Q: The target is a MarR family transcriptional regulator from Alphaproteobacteria: MAARFGLNTTDLECLDLIQLQGRVSAGELAAATGLTSGAVTALIDRMERAGYVERVDDPADRRRVLVRIRKGSIGDIEKVYAPLQKRMFGLWSQYSAADLEVVADFLSRSLELSVACVTELRNQKASRKPL

The starting antibody Fv, numbered sequentially along its heavy (HC) and light (LC) chains, is: VH: EVQLQQSGPELVKPGASVKISCKASGYTFTRYNMNWVKQSHGKNLEWIGLIQTKYGATRYNQKFKGKATLTVDKSSRTAYMELLSLTSEDSAVYYCARNFLLLFFMDVWGAGTTVTVSS VL: DIQMTQTTSSLSASLGDRVTISCRASQDISEKLHWYQQKPDGTVNLLIFYTEFKYSGVPSRFSGSGSGTDYSLTISNLEQEDIATYFCQQSYEFPFTFGGGTKLEIK

Structure prediction before any mutation:
């Protein structure tokens, strides 16, 4: 589910960061995470399209656009996701903290390997194309 | 096993500073925020703030801005809280407690560190 | 800040009793309400998260309910090990805040 919408580990970390800061610019998010400006823009677009965040004007600088957690439109999102969220909390309740840590570690490492493999295959295809 | 091991008791003089630690083990440190909670007189719990262990972003309870500073050392999987300009009102038990990203319930707590400020 | 009120600061009950501990928020917190148990030795354990979900290893005699501003923790068939102080906590907005606690004693 999360991986299908681009909700990878980095997306969750950035959502948490935006929640903690309240409002951040794309530049501030890039600086804090080490992501490229393009990666940050893509991440924001995914999360805005999914309804988790919204872009707003910076009251101190009208040229800047800030990103914050979308609270004003949560009602419609909650109706769609509430049954799934309750099921996920129920599932979370069934596992020990230690078991969840092992599963989360395995899934995270598997995802990182998959991304690395895809990146390597793309580099190999790029090397072959000119010929 | 998941553990948060806090540093030992501190007896300090008014006006001094103290830095207490919370060492995590048995889990992926950067997937959890670290919270700090003050318990006064064995009763009232007050949330001091949290630090996102991955990127170091912090959120403080306004009451504790200027009093507490939260840091992490990812290589040693240790979170720190420094308390500045101590007074007798800072005498308390201080807990660290983790929360999974975006889920702000504290599922694992340290045993607490007692700080006693005496003249 | 959201104030969390546990009007009963101390509660005495017999083994086997059913007890209910109340927690009231100063505003709607959308079920983002969590319950903690603090044992006499100071150990703090999560019992219930998001109003109703039992954390791993929590006995079935614990249950949570509520909505809006009013929440409760129920302990059925009270046991000796349930001697503790119980705190509610909201995570609806920063700063997170706790109730004043309800100390449970066995007669």
């Amino acid at each position: 589910m999360a991986a299908r919408f681009g909700l990878n580990t980095t997306d969750l970390e950035c959502l948490d960061l935006i929640q903690l800061q309240g409002r951040v610019s794309a530049g501030e998010l890039a600086a804090a995470t080490g992501l490229t400006s393009g990666a940050v823009t893509a991440l924001i677009d995914r999360m805005e399209r999914a309804g988790y965040v919204e872009r707003v004007d910076d009251p101190a600088d009208r040229r800047r656009v800030l990103v914050r957690i979308r609270k004003g439109s949560i009602g419609d999102i909650e109706k769609v996701y509430a049954p799934l969220q309750k099921r996920m909390f129920g599932l979370w309740s069934q596992y020990s903290a230690a078991d969840l840590e092992v599963v989360a570690d395995f899934l995270s490492r598997s995802l990182e390997l998959s991304v690395a493999c895809v990146t390597e295959l793309r580099n190999q295809k790029a090397s072959r194309k000119p010929l | 096993e998941v553990q948060l091991q806090q540093s030992g008791p501190e007896l300090v003089k008014p006006g001094a500073s103290v830095k207490i630690s919370c060492k995590a083990s048995g889990y992926t440190f950067t997937r959890y925020n670290m919270n700090w909670v003050k318990q006064s007189h064995g009763k009232n719990l007050e949330w001091i703030g949290l630090i996102q262990t991955k990127y170091g972003a912090t959120r403080y309870n306004q009451k504790f801005k200027g009093k507490a500073t939260l840091t992490v050392d990812k290589s040693s999987r240790t979170a720190y809280m420094e308390l500045l300009s101590l007074t007798s009102e800072d005498s308390a038990v201080y807990y660290c407690a983790r929360n999974f990203l975006l889920l702000f319930f504290m599922d694992v707590w340290g045993a607490g560190t007692t700080v006693t400020v005496s003249s | 800040d959201i104030q969390m009120t546990q009007t009963t600061s101390s509660l005495s009950a017999s083994l086997g009793d059913r007890v209910t501990i109340s927690c009231r928020a100063s505003q709607d917190i959308s079920e983002k309400l969590h319950w903690y148990q603090q044992k006499p030795d100071g150990t703090v354990n999560l019992l219930i998260f998001y109003t109703e979900f039992k954390y791993s290893g929590v006995p079935s005699r614990f249950s949570g309910s509520g909505s809006g501003t009013d929440y409760s923790l129920t302990i059925s068939n009270l046991e000796q090990e349930d001697i503790a102080t119980y705190f509610c906590q909201q995570s609806y907005e920063f700063p997170f805040t706790f109730g004043g606690g309800t100390k449970l004693e066995i007669k």

A: All structures and binding effects here are computed predictions, not laboratory measurements.

Q: What do HC R31H, HC R59Y and LC Y92Q do to the starting template?

A: The design underperforms in silico. HC Arg59, in CDR-H2, lies against target Leu20 and hydrogen-bonds to its backbone, while the other two positions make little contact. The mutant cannot be placed reliably, so the cause is unclear.

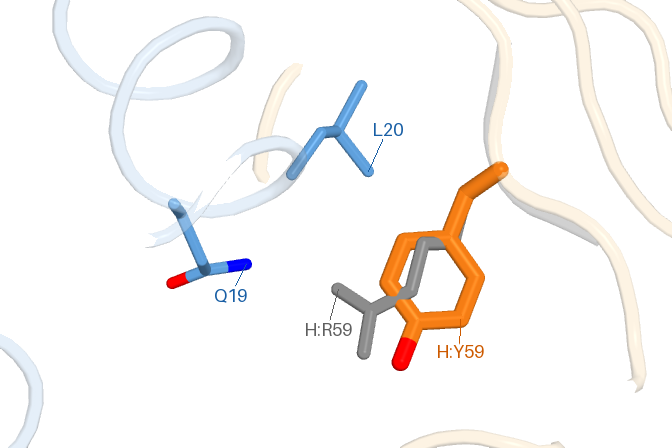
HC R59Y near target Gln19 and Leu20, with the old side chain gray, the new one orange and the target blue. Each close-up shows one of several predicted models, with close polar atoms joined by dashes; only those that persist from model to model count as bonds in the text.

Q: What about HC L101F with LC K54R?

A: Predicted binding is reduced. HC Leu101, in CDR-H3, rests on target Glu13 and Asp16, and LC Lys54 grazes target Ser93. Phenylalanine might crowd that spot, but there is no dependable mutant structure to check.

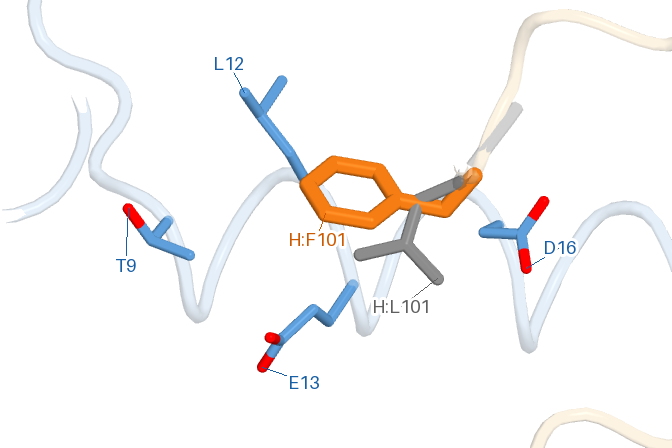
HC L101F with target Thr9, Leu12, Glu13 and Asp16.

Q: And HC F100E, LC Y50F and LC F94I?

A: Predicted binding is essentially unchanged, so the template stays. The antibody shifts: HC position 100 trades target Trp92 for a hydrogen bond to Tyr81, and LC position 50 moves from target Phe89 to Glu78. LC Ile94 only brushes target Leu20, which the phenylalanine covered along with Gln19. New aromatic contacts with target Tyr81 and Ala82 may offset the losses.

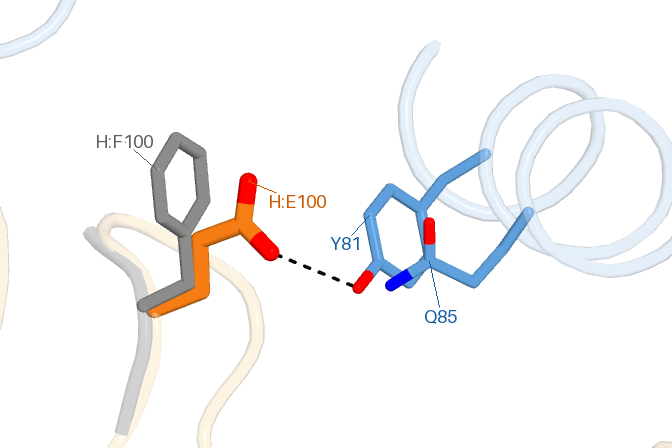
HC F100E with target Tyr81 and Gln85, the old binder overlaid on the new pose.

Q: How do HC Y55S, HC L102M and LC Y50R fare?

A: They come out behind in the prediction, with no trustworthy placement. In the template, HC Tyr55 hydrogen-bonds to target Glu13 and covers Leu17, Ala32 and Thr33. HC Leu102 meets target Leu15 and Asp16, and LC Tyr50 meets target Phe89. Losing two aromatic rings plausibly costs nonpolar contact.

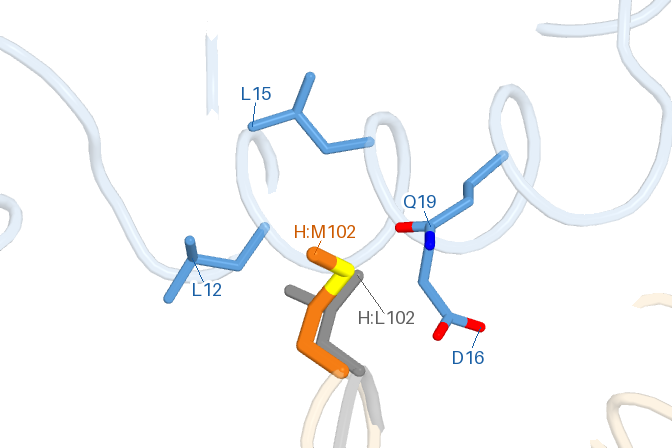
HC L102M with target Leu12, Leu15, Asp16 and Gln19.

Q: Suppose HC gets Y55R, F100Y and L103F?

A: That is expected to reduce affinity. HC Phe100 and Leu103 both start against target Trp92, and arginine puts a charge on the largely nonpolar patch under HC Tyr55. The mutant's position is too uncertain to single out a cause.

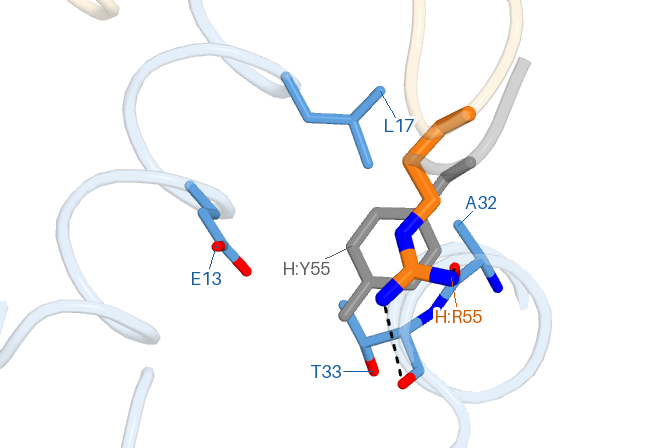
HC Y55R with target Glu13, Leu17, Ala32 and Thr33.

Q: And HC Y55F with HC L103F?

A: This design is about level in silico and is not kept. HC Phe55 loses the hydrogen bond and the target Ala32 contact, but still touches Glu13, Leu17 and Thr33. HC Phe103 reaches target Phe89 as well as Trp92. Given the serine and arginine designs, the ring at HC 55 may matter more than its hydroxyl.

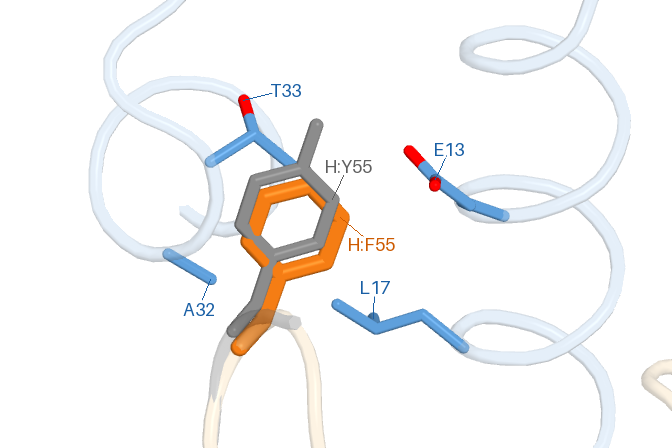
HC Y55F with target Glu13, Leu17, Ala32 and Thr33.

Q: What happens with HC R31K, HC L102Y and LC F49Y?

A: The template comes out ahead in the prediction. Its HC Arg31 skims target Ala104 and Ser108, HC Leu102 hydrogen-bonds through its backbone to target Asp16, and framework LC Phe49 sits on target Phe89 and Trp92. Either new tyrosine could fit poorly, but no credible complex emerges to show it.

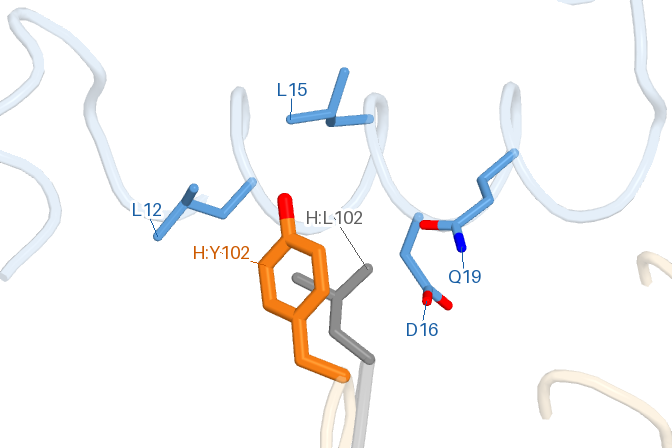
HC L102Y with target Leu12, Leu15, Asp16 and Gln19.

Q: What about HC G56S with HC R59Y?

A: The pair underperforms in silico, leaving the binding geometry unresolved. HC Gly56 has no stable target contact, though serine could restrict CDR-H2. Tyrosine again removes the arginine that bonds to target Leu20's backbone. Neither effect is isolated.

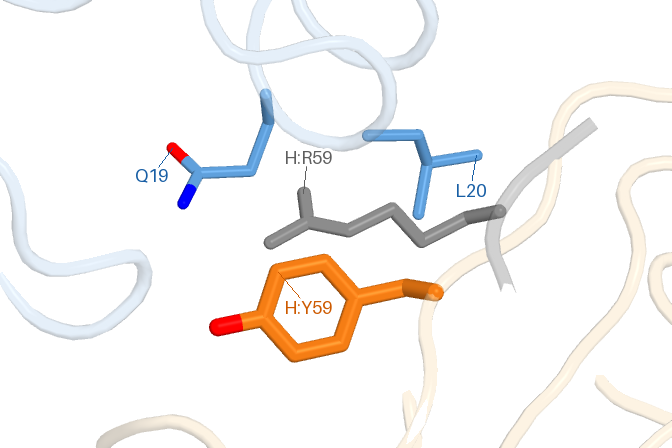
HC R59Y beside target Gln19 and Leu20.

Q: And HC R59Y with HC L102K and HC F104Y?

A: Predicted binding is greatly improved, and this becomes the template. The antibody repositions, taking HC Tyr59 from target Leu20 to Gln21. HC Lys102 leaves target Leu15 and Asp16 for Glu13, whose charge may suit it, although no salt bridge appears. HC Tyr104 keeps target Leu20 but releases Gln19.

Elsewhere, HC Asn33 loses its hydrogen bond to target Asp16, HC Tyr55 reaches target Gly34, and LC Glu31 forms a salt bridge with target Lys86. Since R59Y also appears in two losing designs, the gain probably depends on the combination and its new orientation.

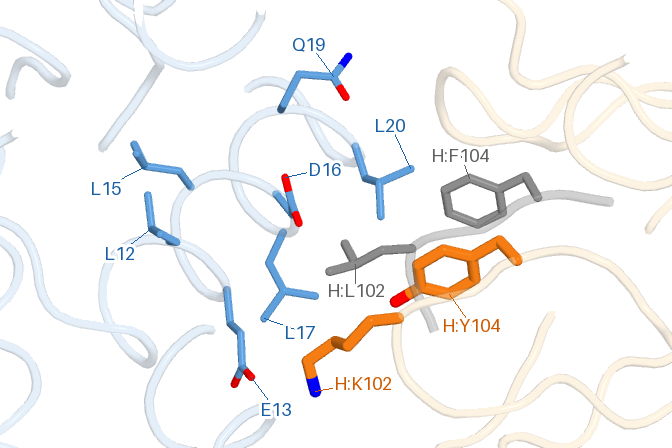
HC L102K and F104Y with target Leu12, Glu13, Leu15, Asp16, Leu17, Gln19 and Leu20.

Q: What do HC T53P, HC D107N and LC E93M do to that template?

A: They are expected to enhance affinity, and all three carry forward. HC Asn107 gains a hydrogen bond to target Glu101, which aspartate would tend to repel. In CDR-L3, LC Met93 settles against target Leu20, a better nonpolar match than the glancing glutamate. HC position 53 stays clear of the target. HC Phe100 gains target Trp92, while HC Tyr32 and Gln52 lose hydrogen bonds. The credit cannot be divided.

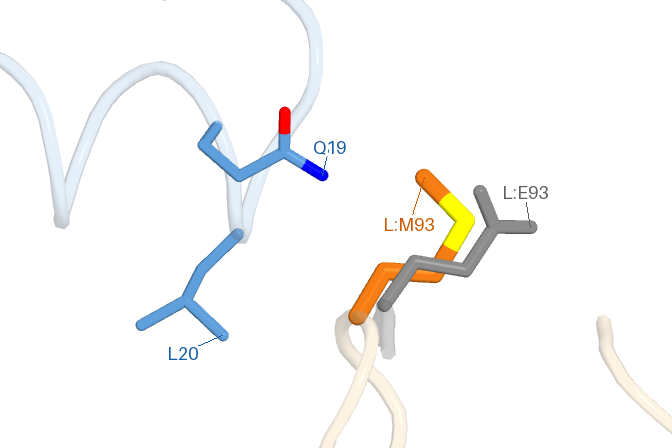
LC E93M with target Gln19 and Leu20.

Q: How about HC Q52R with LC Y92Q?

A: Predicted binding is reduced. Both positions remain peripheral, HC 52 near target Leu17 and LC 92 near target Gln19 and Leu20. The cost may be indirect: despite gains elsewhere, HC Phe100 loses target Trp92 and LC Met93 loses target Leu20.

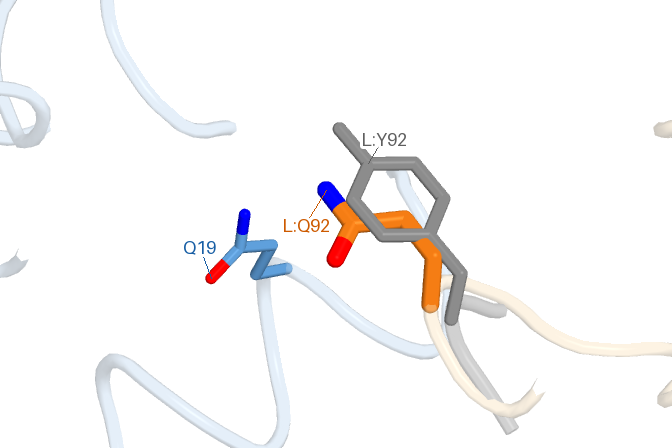
LC Y92Q with target Gln19.

Q: And HC L101R, LC Y92L and LC F94Y?

A: This design comes out behind in the prediction. HC Leu101 now lies on target Trp92 and Ala104, whereas arginine finds no lasting partner, suggesting that this surface prefers a nonpolar side chain. HC Arg31 also loses its salt bridge to target Glu112. Both LC positions keep their contacts, including the backbone hydrogen bond from position 94 to target Leu20.

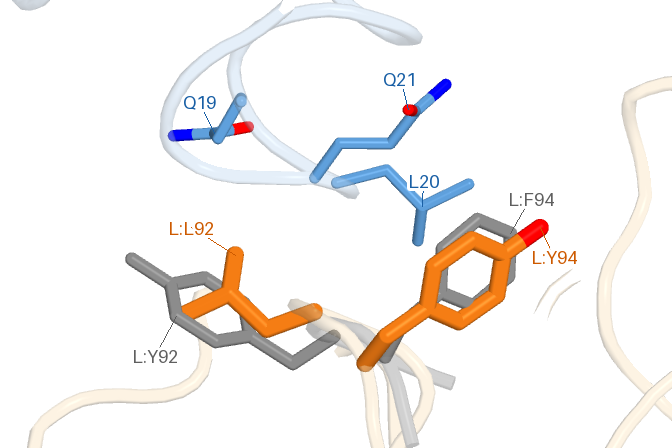
LC F94Y and Y92L with target Gln19, Leu20 and Gln21.

Q: What about HC R31H with HC N33D?

A: It outperforms the template in silico and replaces it. In CDR-H1, HC His31 keeps the hydrogen bond to target Ser108, exchanges the Glu112 salt bridge for a hydrogen bond, and lies against both residues and Arg109. A mostly neutral ring may suit that positive neighbor better than arginine does. HC Thr28 gains a backbone hydrogen bond to target Asp105. HC position 33 has no steady contact either way, but could act indirectly. R31H was also in the first, losing design, so context seems to matter.

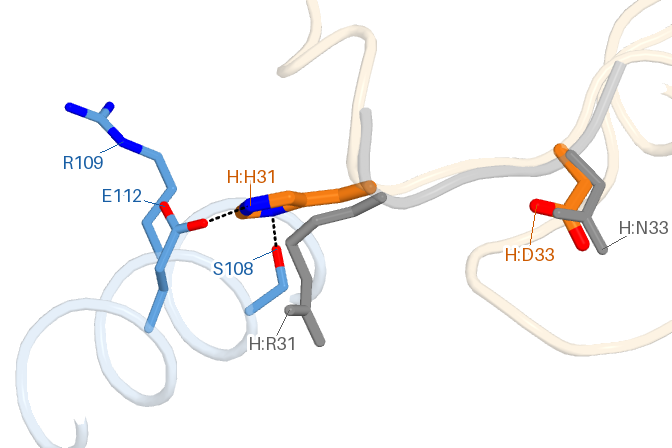
HC R31H and N33D with target Ser108, Arg109 and Glu112.

Q: What do HC Y59R and LC M93E do?

A: Predicted binding is sharply reduced. With these starting residues restored, HC Arg59 leaves target Gln21 and bonds to Leu20's backbone again, and HC Lys54 and Tyr55 regain bonds to target Glu13. But LC Glu93 and HC Tyr104 lose target Leu20, and CDR-H2 loses contacts with target Ala32 and Gly34. The recovered polar bonds apparently fail to compensate.

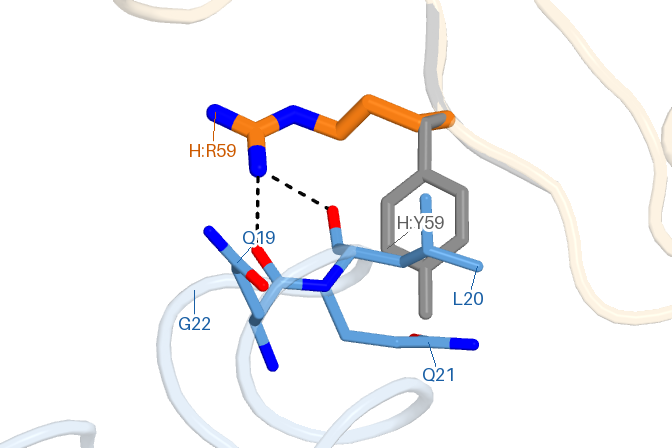
HC Y59R with target Gln19, Leu20, Gln21 and Gly22, the old binder overlaid on the new pose.

Q: Which design is best overall?

A: The one carrying HC R31H, N33D, T53P, R59Y, L102K, F104Y and D107N with LC E93M. It comes out far ahead of the start in the prediction, with a confidently modelled interface.

Its sequence is: VH: EVQLQQSGPELVKPGASVKISCKASGYTFTHYDMNWVKQSHGKNLEWIGLIQPKYGATYYNQKFKGKATLTVDKSSRTAYMELLSLTSEDSAVYYCARNFLKLYFMNVWGAGTTVTVSS VL: DIQMTQTTSSLSASLGDRVTISCRASQDISEKLHWYQQKPDGTVNLLIFYTEFKYSGVPSRFSGSGSGTDYSLTISNLEQEDIATYFCQQSYMFPFTFGGGTKLEIK

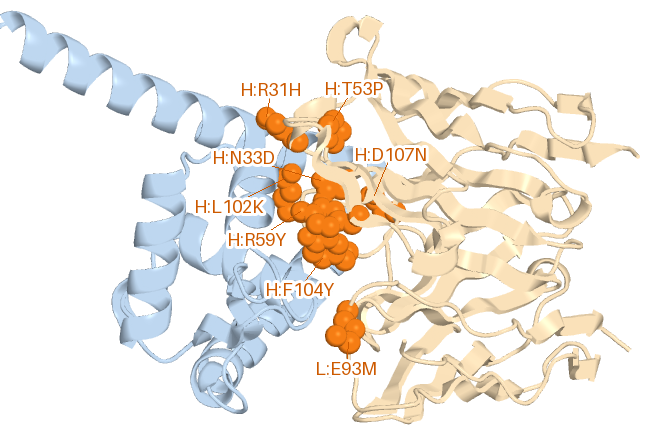
The final complex, target pale blue and binder pale orange, with mutated side chains as orange spheres.

Q: What does this target want from a binder?

A: The predictions favor aromatic and nonpolar side chains on two patches. Target Leu20 and Gln21 take HC Tyr59 and Tyr104 with LC Met93, Phe94 and Phe96, while HC Tyr55 covers target Thr33 and Gly34. Target Phe89, Trp92 and Ala104 take HC Phe100, Leu101 and Leu103 with LC Phe49, Tyr50 and Phe53.

Around these, they favor matched polar partners: HC Arg98 and Asn107 for target Glu101, HC Thr28 for target Asp105, HC His31 for target Ser108 and Glu112, and LC Glu31 for target Lys86.

They disfavor designs that lose the ring at HC 55, put arginine at HC 101, or pair HC Arg59 with LC Glu93, though each of these changes comes with other mutations. Above all, they caution against giving up nonpolar coverage of target Leu20 and Trp92 for extra polar bonds.